The starting design is a 64-residue minibinder that lays two helices against its target, a low molecular weight phosphotyrosine protein phosphatase from Hydroidolina.

Target sequence: MVEKSVLFVCLGNICRSTMAEAVFRHIISTRSDLQCWKVDSCGTSYYNNGNDPDYRTLDTLRMHGINSYTHKARQISKLDFDRFKWIFVMDSSNYKTVKSLLPKSSNNNLFLLRFYDPDKEEVNPSIIDPYDNGRDCFELCYQQCLKSINNFLAKEFN

Starting binder: VTEREFWRAFLRLYDEAEERVAGLSPERGREVLRALRRQFLDRYFDGDIEDPAALTLDDFELPF

Predicted starting complex, target first:
């Protein structure tokens, strides 16, 4: 399992984890010192399997100049723990589900994504599911992913 | 105890740990800080933290 490998996990794999994956891919594509990353996203649920990201996720990404992201939703599997060193979940429910699947002998780094967010004034370390909460929540999700990913790369990979 | 209280406790502990690792190699410092994140999250979700404001770095097994 390579150290430069990251999996983003939310419930449905159409809003939050796809937002995070797209932001991560975009950041590393602009940095020559961050080459050779394995990047993916998945969900804790199979409900959306095979679906494209939510159109509001894609719209938010396009508003920030990210136009080429594609993905097909999939459920997390135990093989993911052999393939990805870094596993970022979006909320407490995601964390509990993924931790319950994690082999006890595993060396994966499982974290809430926002534990890398530098903003000390934030009230909630989770990324709220934007699905029922309108376009402003999608923009908030983007900003939370951006801050957290930039700080993660700075703290762990300079 | 709210998620905000846990988050604030984590950030305080992280700042303290960053100061203590400043004299270590970058690789060792990252190992310490990663260990803090992991152990804090485990204790948070296991419900092992009664008063997050009272936590100190000595409450964790950090590889300084």
């Amino acid at each position: 399992m390579v150290e430069k490998s990251v999996l983003f996990v939310c419930l449905g794999n159409i809003c939050r984890s796809t937002m995070a994956e797209a932001v991560f891919r975009h950041i590393i594509s602009t940095r020559s010192d961050l080459q050779c990353w394995k990047v993916d996203s998945c969900g804790t649920s199979y409900y959306n399997n095979g679906n494209d990201p939510d159109y509001r996720t894609l719209d938010t990404l396009r508003m920030h100049g990210i136009n080429s992201y594609t993905h097909k939703a999939r459920q997390i599997s135990k093989l993911d723990f052999d393939r990805f060193k870094w596993i970022f979940v979006m909320d407490s429910s995601n964390y509990k589900t993924v931790k319950s699947l994690l082999p006890k002998s595993s060396n994966n780094n499982l974290f809430l994504l926002r534990f890398y967010d530098p903003d000390k004034e934030e009230v909630n370390p989770s990324i709220i599911d934007p699905y029922d909460n309108g376009r402003d929540c999608f923009e908030l999700c983007y900003q939370q992913c951006l801050k957290s990913i930039n700080n993660f790369l700075a703290k762990e990979f300079n | 105890v709210t998620e905000r209280e846990f988050w604030r406790a984590f950030l305080r502990l992280y700042d303290e740990a960053e100061e203590r690792v400043a004299g270590l190699s970058p690789e060792r410092g990252r190992e310490v800080l990663r260990a803090l994140r992991r152990q804090f999250l485990d204790r948070y979700f296991d419900g092992d933290i009664e008063d997050p404001a009272a936590l100190t770095l000595d409450d964790f097994e950090l590889p300084f």

The binder's Trp7 and Phe10 in helix 1, and Arg37, Phe40 and Leu41 in helix 2, surround target Phe115. Binder Leu41 and Phe45 also reach target Tyr95 and Leu112. Further out, binder Asp15, Glu18 and Asp42 form salt bridges with target Lys120, Lys155 and Lys99, respectively, and binder Arg34 pairs with target Glu156.

All structures and binding outcomes here are computational estimates, and none has been measured. Each step makes replacements in the baseline, the best binder so far.

## Step 1

What do Y14H in helix 1 and L41N and F45Y in helix 2 do together?

Result: Computed binding goes down, and the variant cannot be placed reliably. Binder Leu41 normally nestles among target Tyr95, Phe111, Leu112 and Phe115. Polar asparagine probably suits that oily patch poorly, though the other replacements may contribute.

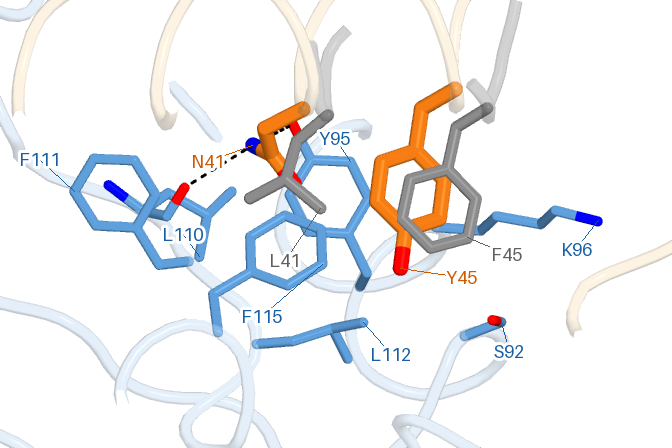
L41N and F45Y near target Tyr95, Leu112 and Phe115, with old side chains gray, new ones orange and target residues blue. In every panel, a dashed line is a polar contact in that particular model; the text follows the consensus of the predictions, so the two can differ.

## Step 2

How does the binder fare with E18Y and L41W?

Result: It is predicted to bind more weakly, with its position left uncertain. Tyrosine cannot keep the salt bridge to target Lys155, and tryptophan may be too bulky for leucine's place.

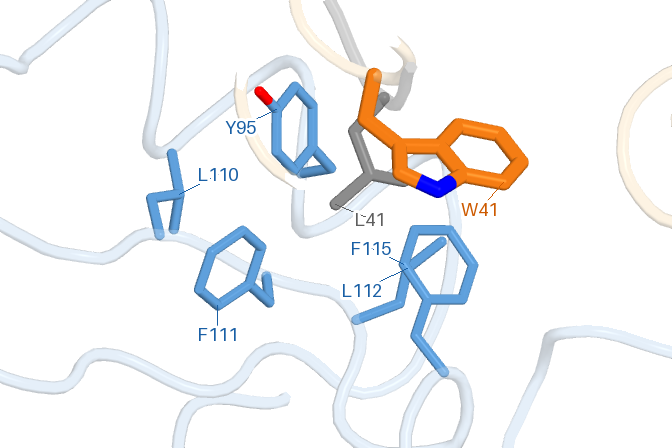
L41W beside target Tyr95, Phe111, Leu112 and Phe115.

## Step 3

What follows from shortening three side chains with E3D, R37Q and R38N?

Result: The modelled interface deteriorates, and no dependable arrangement emerges. In the baseline, both arginines lie against target Phe111 and donate hydrogen bonds, while binder Glu3 bonds to target Ser92. The shorter residues may not reach these partners.

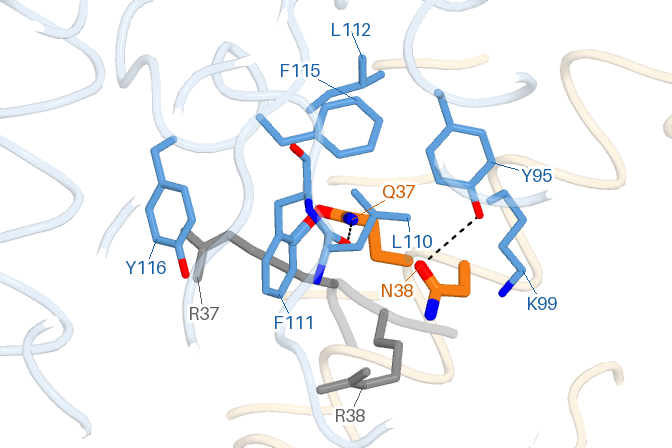
R37Q and R38N near target Phe111, Phe115 and Tyr116.

## Step 4

What is the effect of R4K, R30Q and D42N?

Result: The trio is predicted to impair binding, and its placement is unclear. Neutral asparagine gives up the salt bridge to target Lys99, while glutamine removes a positive charge beside target Glu156. Either could matter.

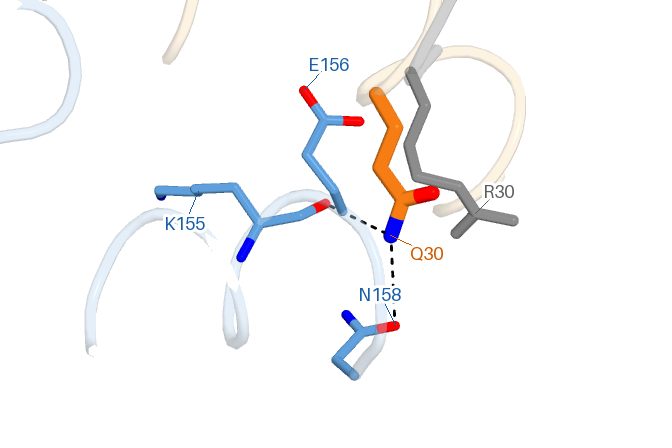
R30Q near target Lys155 and Glu156.

## Step 5

What happens with L11Q in helix 1 and R37L and L41E in helix 2?

Result: Computed binding falls, without a trustworthy model of the complex. A plausible cause is the charge at binder position 41, since burying glutamate against target Phe111 and Leu112 would strip away its water without supplying a partner.

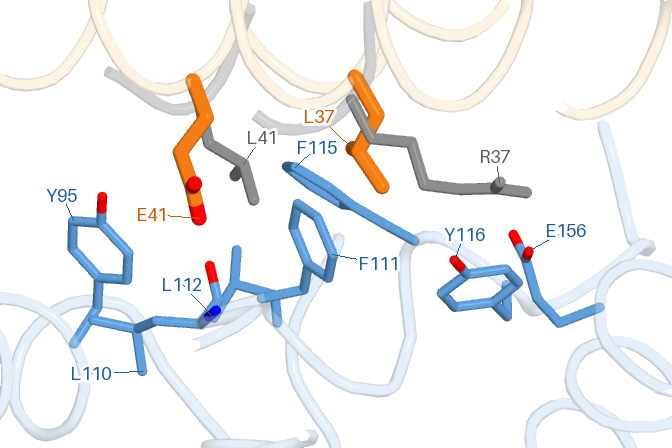
L41E and R37L near target Phe111, Leu112, Phe115 and Tyr116.

## Step 6

How do W7Q and D46S change the prediction?

Result: Weaker binding is predicted, and the binder's position is unresolved. Its Asp46 has no lasting target contact, whereas its Trp7 rests against target Arg114, Phe115 and Pro125. Losing that ring is the likelier explanation.

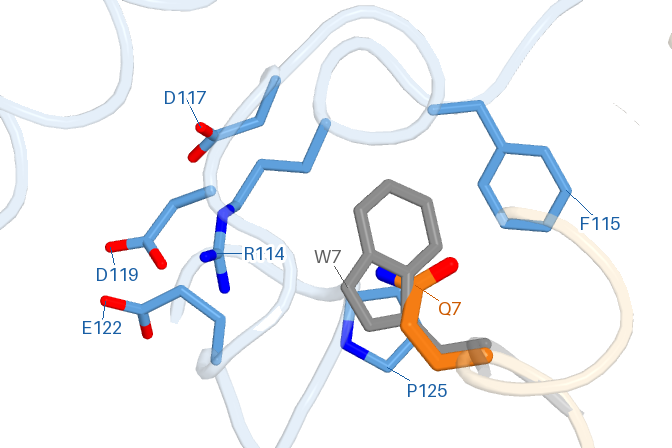
W7Q laid onto the baseline's pose, near target Arg114, Phe115 and Pro125.

## Step 7

What comes of combining W7Y, L11Y and D42E?

Result: Computed binding goes up, and this variant becomes the baseline. Binder Tyr7 keeps a ring against target Phe115, while Tyr11 keeps leucine's contact with target Lys120 and adds Pro118. Both tyrosines hydrogen-bond to the backbone of target Asp117, suggesting that this loop suits rings with polar tips. Binder Glu42 retains the salt bridge to target Lys99 but loses the hydrogen bond to Tyr95. The individual contributions cannot be separated.

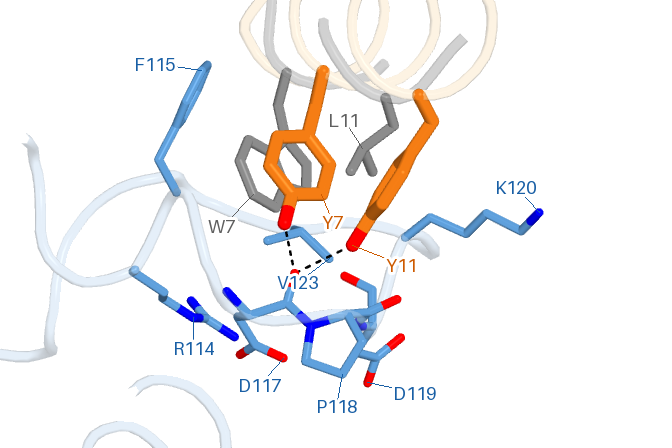
W7Y and L11Y beside target Phe115, Asp117, Pro118 and Lys120.

## Step 8

What do A22R and R37K do to the new baseline?

Result: The modelled interface deteriorates. Binder Lys37 still lies against target Phe111, Phe115 and Tyr116, but lacks arginine's hydrogen bond to the Phe115 backbone. Binder Phe40 also loses touch with target Phe115. Position 22 makes no steady contact before or after, yet an indirect effect remains possible.

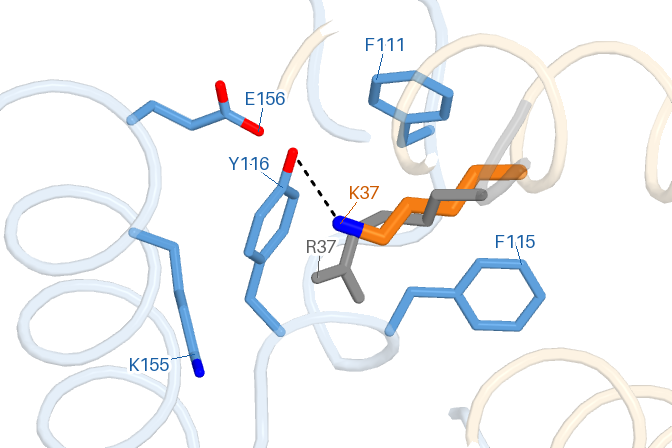
R37K beside target Phe111, Phe115 and Tyr116.

## Step 9

How does the binder respond to Y14Q, R38K and L41F?

Result: It is predicted to bind more weakly. Of leucine's four target partners, binder Phe41 keeps only Phe115, so shape appears to matter as well as hydrophobicity. Binder Lys38 also drops the hydrogen bond to target Asn109, and Gln14 loses contact with target Lys155.

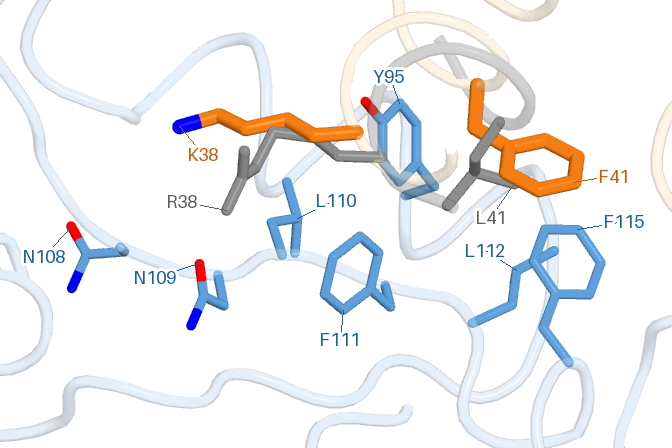
L41F and R38K near target Tyr95, Asn109, Phe111 and Phe115.

## Step 10

What happens when F6L accompanies R37K and R38N?

Result: Computed binding drops sharply, and no reliable placement is found. Both replaced arginines rest on target Phe111 and hydrogen-bond nearby. Changing them together may loosen helix 2, although F6L could also play a part.

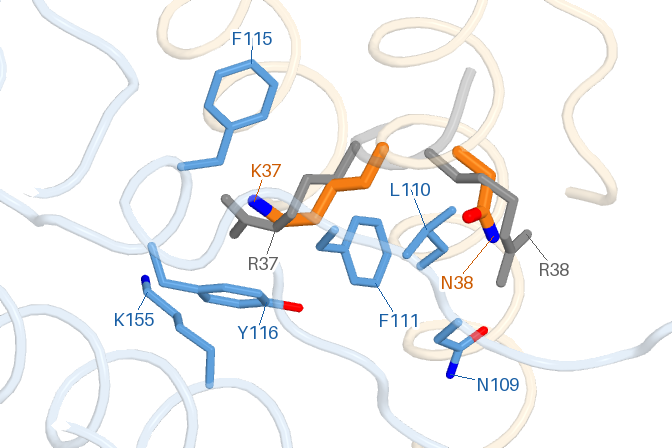
R37K and R38N near target Asn109, Phe111 and Phe115.

## Step 11

What is the outcome of R4W, E18K and R37Q?

Result: They are predicted to impair binding severely, leaving the complex ill-defined. Binder Lys18 would face target Lys155, turning attraction into likely repulsion. Glutamine also shortens the side chain spanning target Phe111, Phe115 and Tyr116, and tryptophan removes a positive charge beside Glu122.

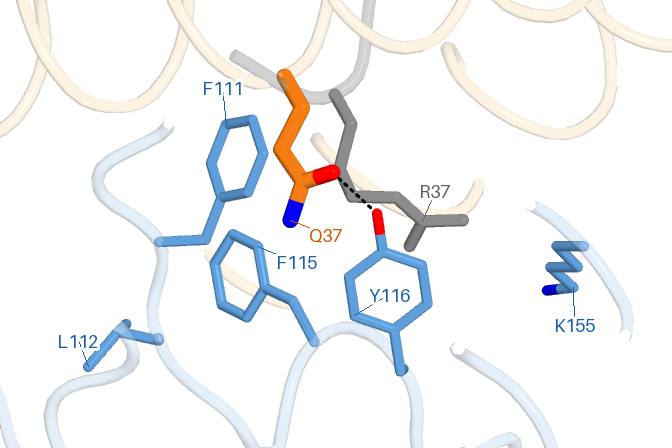
R37Q near target Phe111, Phe115 and Tyr116.

## Step 12

How do E3V and F10W, both in helix 1, affect binding?

Result: Computed binding goes down. Binder Val3 still touches target Pro125 but cannot make the hydrogen bond that glutamate makes to Asn124 in this baseline. Binder Trp10 gains a bond to the target's Phe115 backbone, while Arg34 leaves target Phe111. An added hydrogen bond does not ensure a net gain.

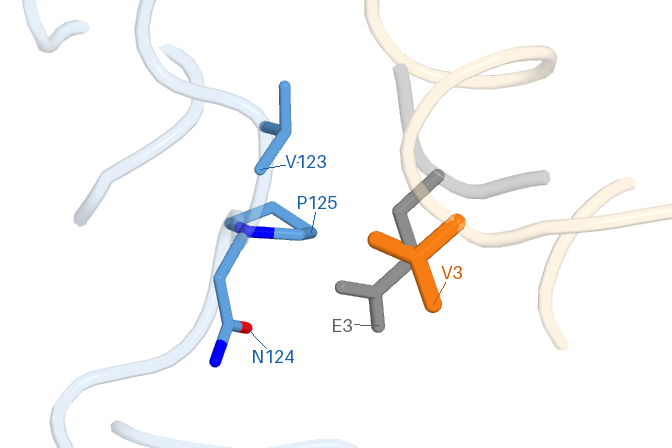
E3V beside target Asn124 and Pro125.

## Step 13

What do R30H, R37V and F45L do along helix 2?

Result: The modelled interface deteriorates greatly, and the binder's position becomes uncertain. All three side chains shrink. Valine lacks arginine's reach and favors helices less, while leucine may cover target Ser92, Tyr95 and Leu112 less fully than phenylalanine.

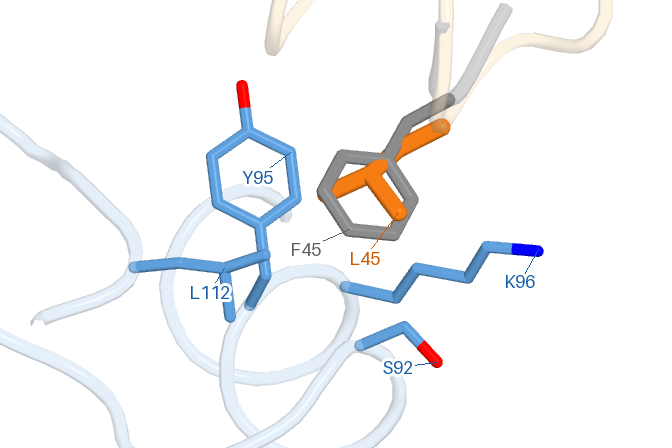
F45L near target Ser92, Tyr95, Lys96 and Leu112.

## Step 14

What follows from pairing E3D with R37L?

Result: The pair is predicted to impair binding. Binder Asp3 loses steady contact with target Asn124 and Pro125, perhaps because it is too short. Binder Leu37 keeps all three aromatic neighbors but gives up the hydrogen bonds to target Phe115 and Tyr116.

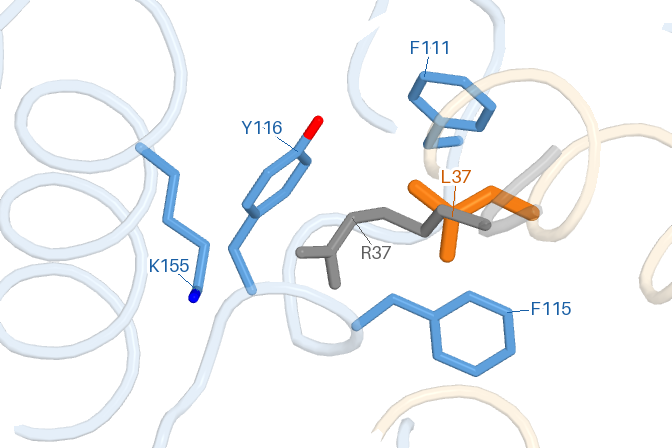
R37L beside target Phe111, Phe115 and Tyr116.

## Step 15

How does the combination of F6M, R37K and F40L fare?

Result: It is predicted to bind more tightly and becomes the baseline. Binder Met6 reaches target Phe115, which Phe6 did not steadily touch, while Leu40 gives up phenylalanine's contact there. Binder Lys37 keeps its aromatic neighbors without hydrogen bonds, and Tyr7 gains contact with target Arg114.

R37K also appeared in steps 8 and 10, where computed binding fell, so its companions matter. Flexible methionine and smaller leucine may let the helices settle differently around target Phe115.

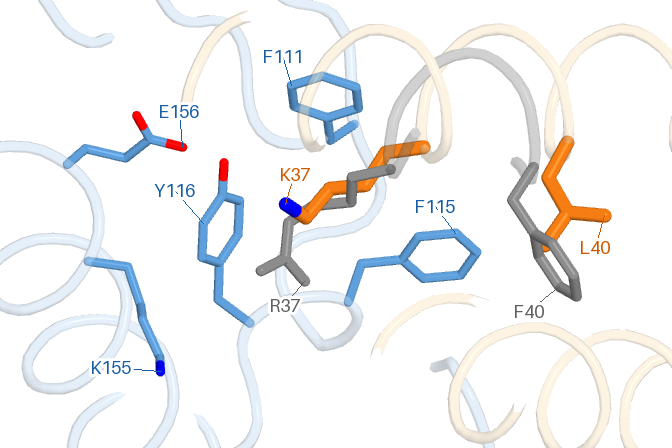
R37K and F40L near target Phe111, Phe115 and Tyr116.

## Step 16

What happens with Y11M, E18N and the reversal K37R?

Result: Computed binding declines. Binder Met11 touches target Lys120 but has no hydroxyl to bond with the backbone of Asp117 and Asp119. Binder Asn18 loses the salt bridge to target Lys155. Arginine at position 37 makes the same contacts as lysine, so the helix 1 losses are the likelier cause.

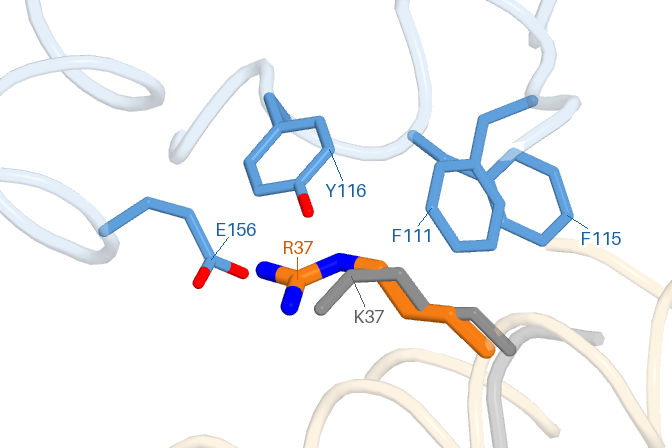
K37R beside target Phe111, Phe115 and Tyr116.

## Step 17

What do E19R in helix 1 and P52A in a loop contribute?

Result: The modelled interface improves, and both replacements enter the baseline. Neither position steadily touches the target before or after, and binder Arg38 even loses its hydrogen bond to target Asn109. The contacts do not explain this gain.

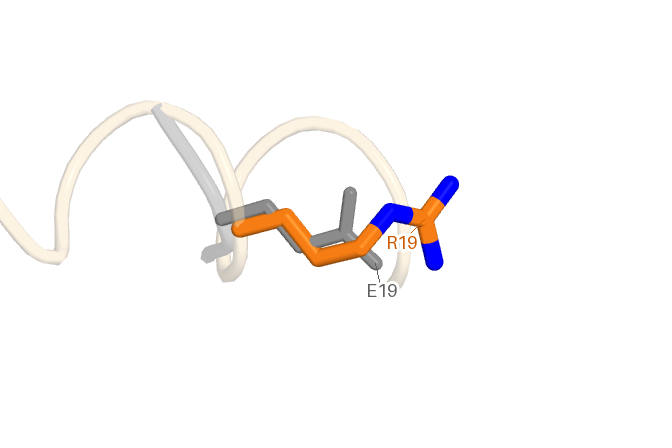
E19R, with no target residue close enough to be drawn.

## Step 18

How does the binder fare with M6F, K37R and E42R?

Result: It is predicted to bind far more weakly and cannot be positioned with confidence. The first two replacements restore residues that earlier baselines accommodated. That points toward E42R, which puts a positive charge opposite target Lys99, though the reversals may matter alongside binder Leu40.

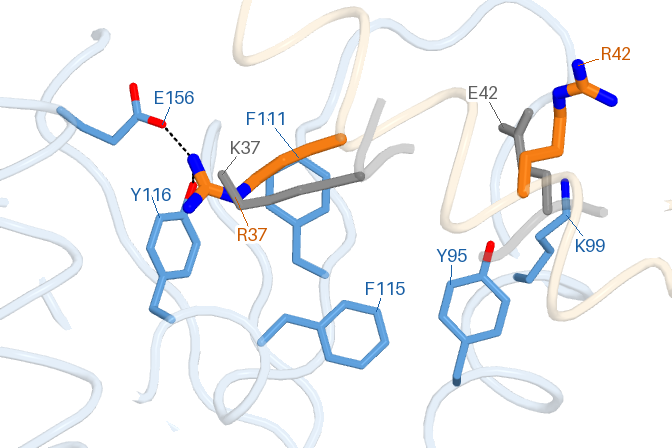
K37R and E42R near target Lys99, Phe111 and Phe115.

## Step 19

What is the effect of D15E and R38H?

Result: Computed binding goes down steeply. Binder Glu15 preserves the salt bridge to target Lys120, and His38 gains a hydrogen bond to target Asn109 and closer contact with Phe111. Elsewhere, binder Tyr7 loses contact with target Arg114, and Arg34 no longer packs against target Glu156. These mixed changes do not account for so large a fall.

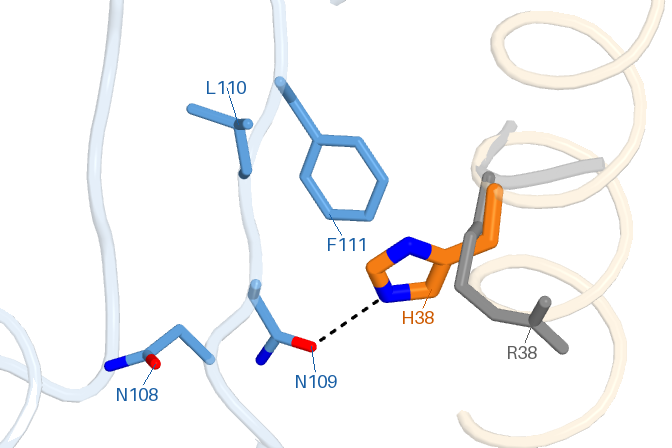
R38H beside target Asn109 and Phe111.

## What the predictions favor

The best design overall comes from step 17. It carries F6M, W7Y, L11Y, E19R, R37K, F40L, D42E and P52A, has a confidently modelled interface, and is predicted to bind far more tightly than the start.

Final binder: VTEREMYRAFYRLYDEAERRVAGLSPERGREVLRALKRQLLERYFDGDIEDAAALTLDDFELPF

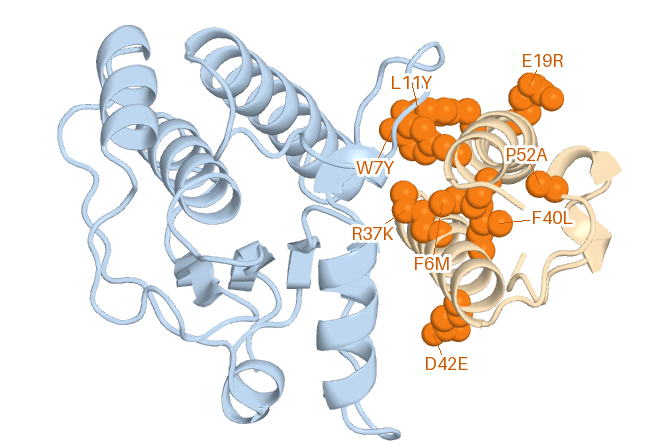
The final complex, with the target pale blue, the binder pale orange and the side chains changed from the start as orange spheres.

Because replacements came in groups, the preferences at single positions are inferences. The predictions favor enclosing target Phe115 with binder Met6, Tyr7, Phe10, Lys37 and Leu41. Position 41 appears to need a medium-sized aliphatic side chain, as every variant with a polar, charged or aromatic residue there fares worse. Position 37 suits a long, positive side chain lying across target Phe111, Phe115 and Tyr116, with lysine or arginine both workable depending on context. Binder Phe45 extends the packing to target Tyr95 and Lys96.

Along the target's Arg114 to Asp119 stretch, the predictions favor tyrosines at binder positions 7 and 11, which combine packing with hydrogen bonds to the backbone. Around the rim, they favor acidic residues at binder positions 15, 18 and 42, facing target Lys120, Lys155 and Lys99. The best design also keeps Arg34 opposite target Glu156 and Glu3 within reach of target Ser92 and Pro125.

The changes to avoid are placing positive charges opposite those lysines, removing the ring at binder position 7, and shortening the side chain at 3 or 37. Binder Arg38 is also best kept: it makes little contact in the final model, but every variant replacing it is predicted to bind more weakly.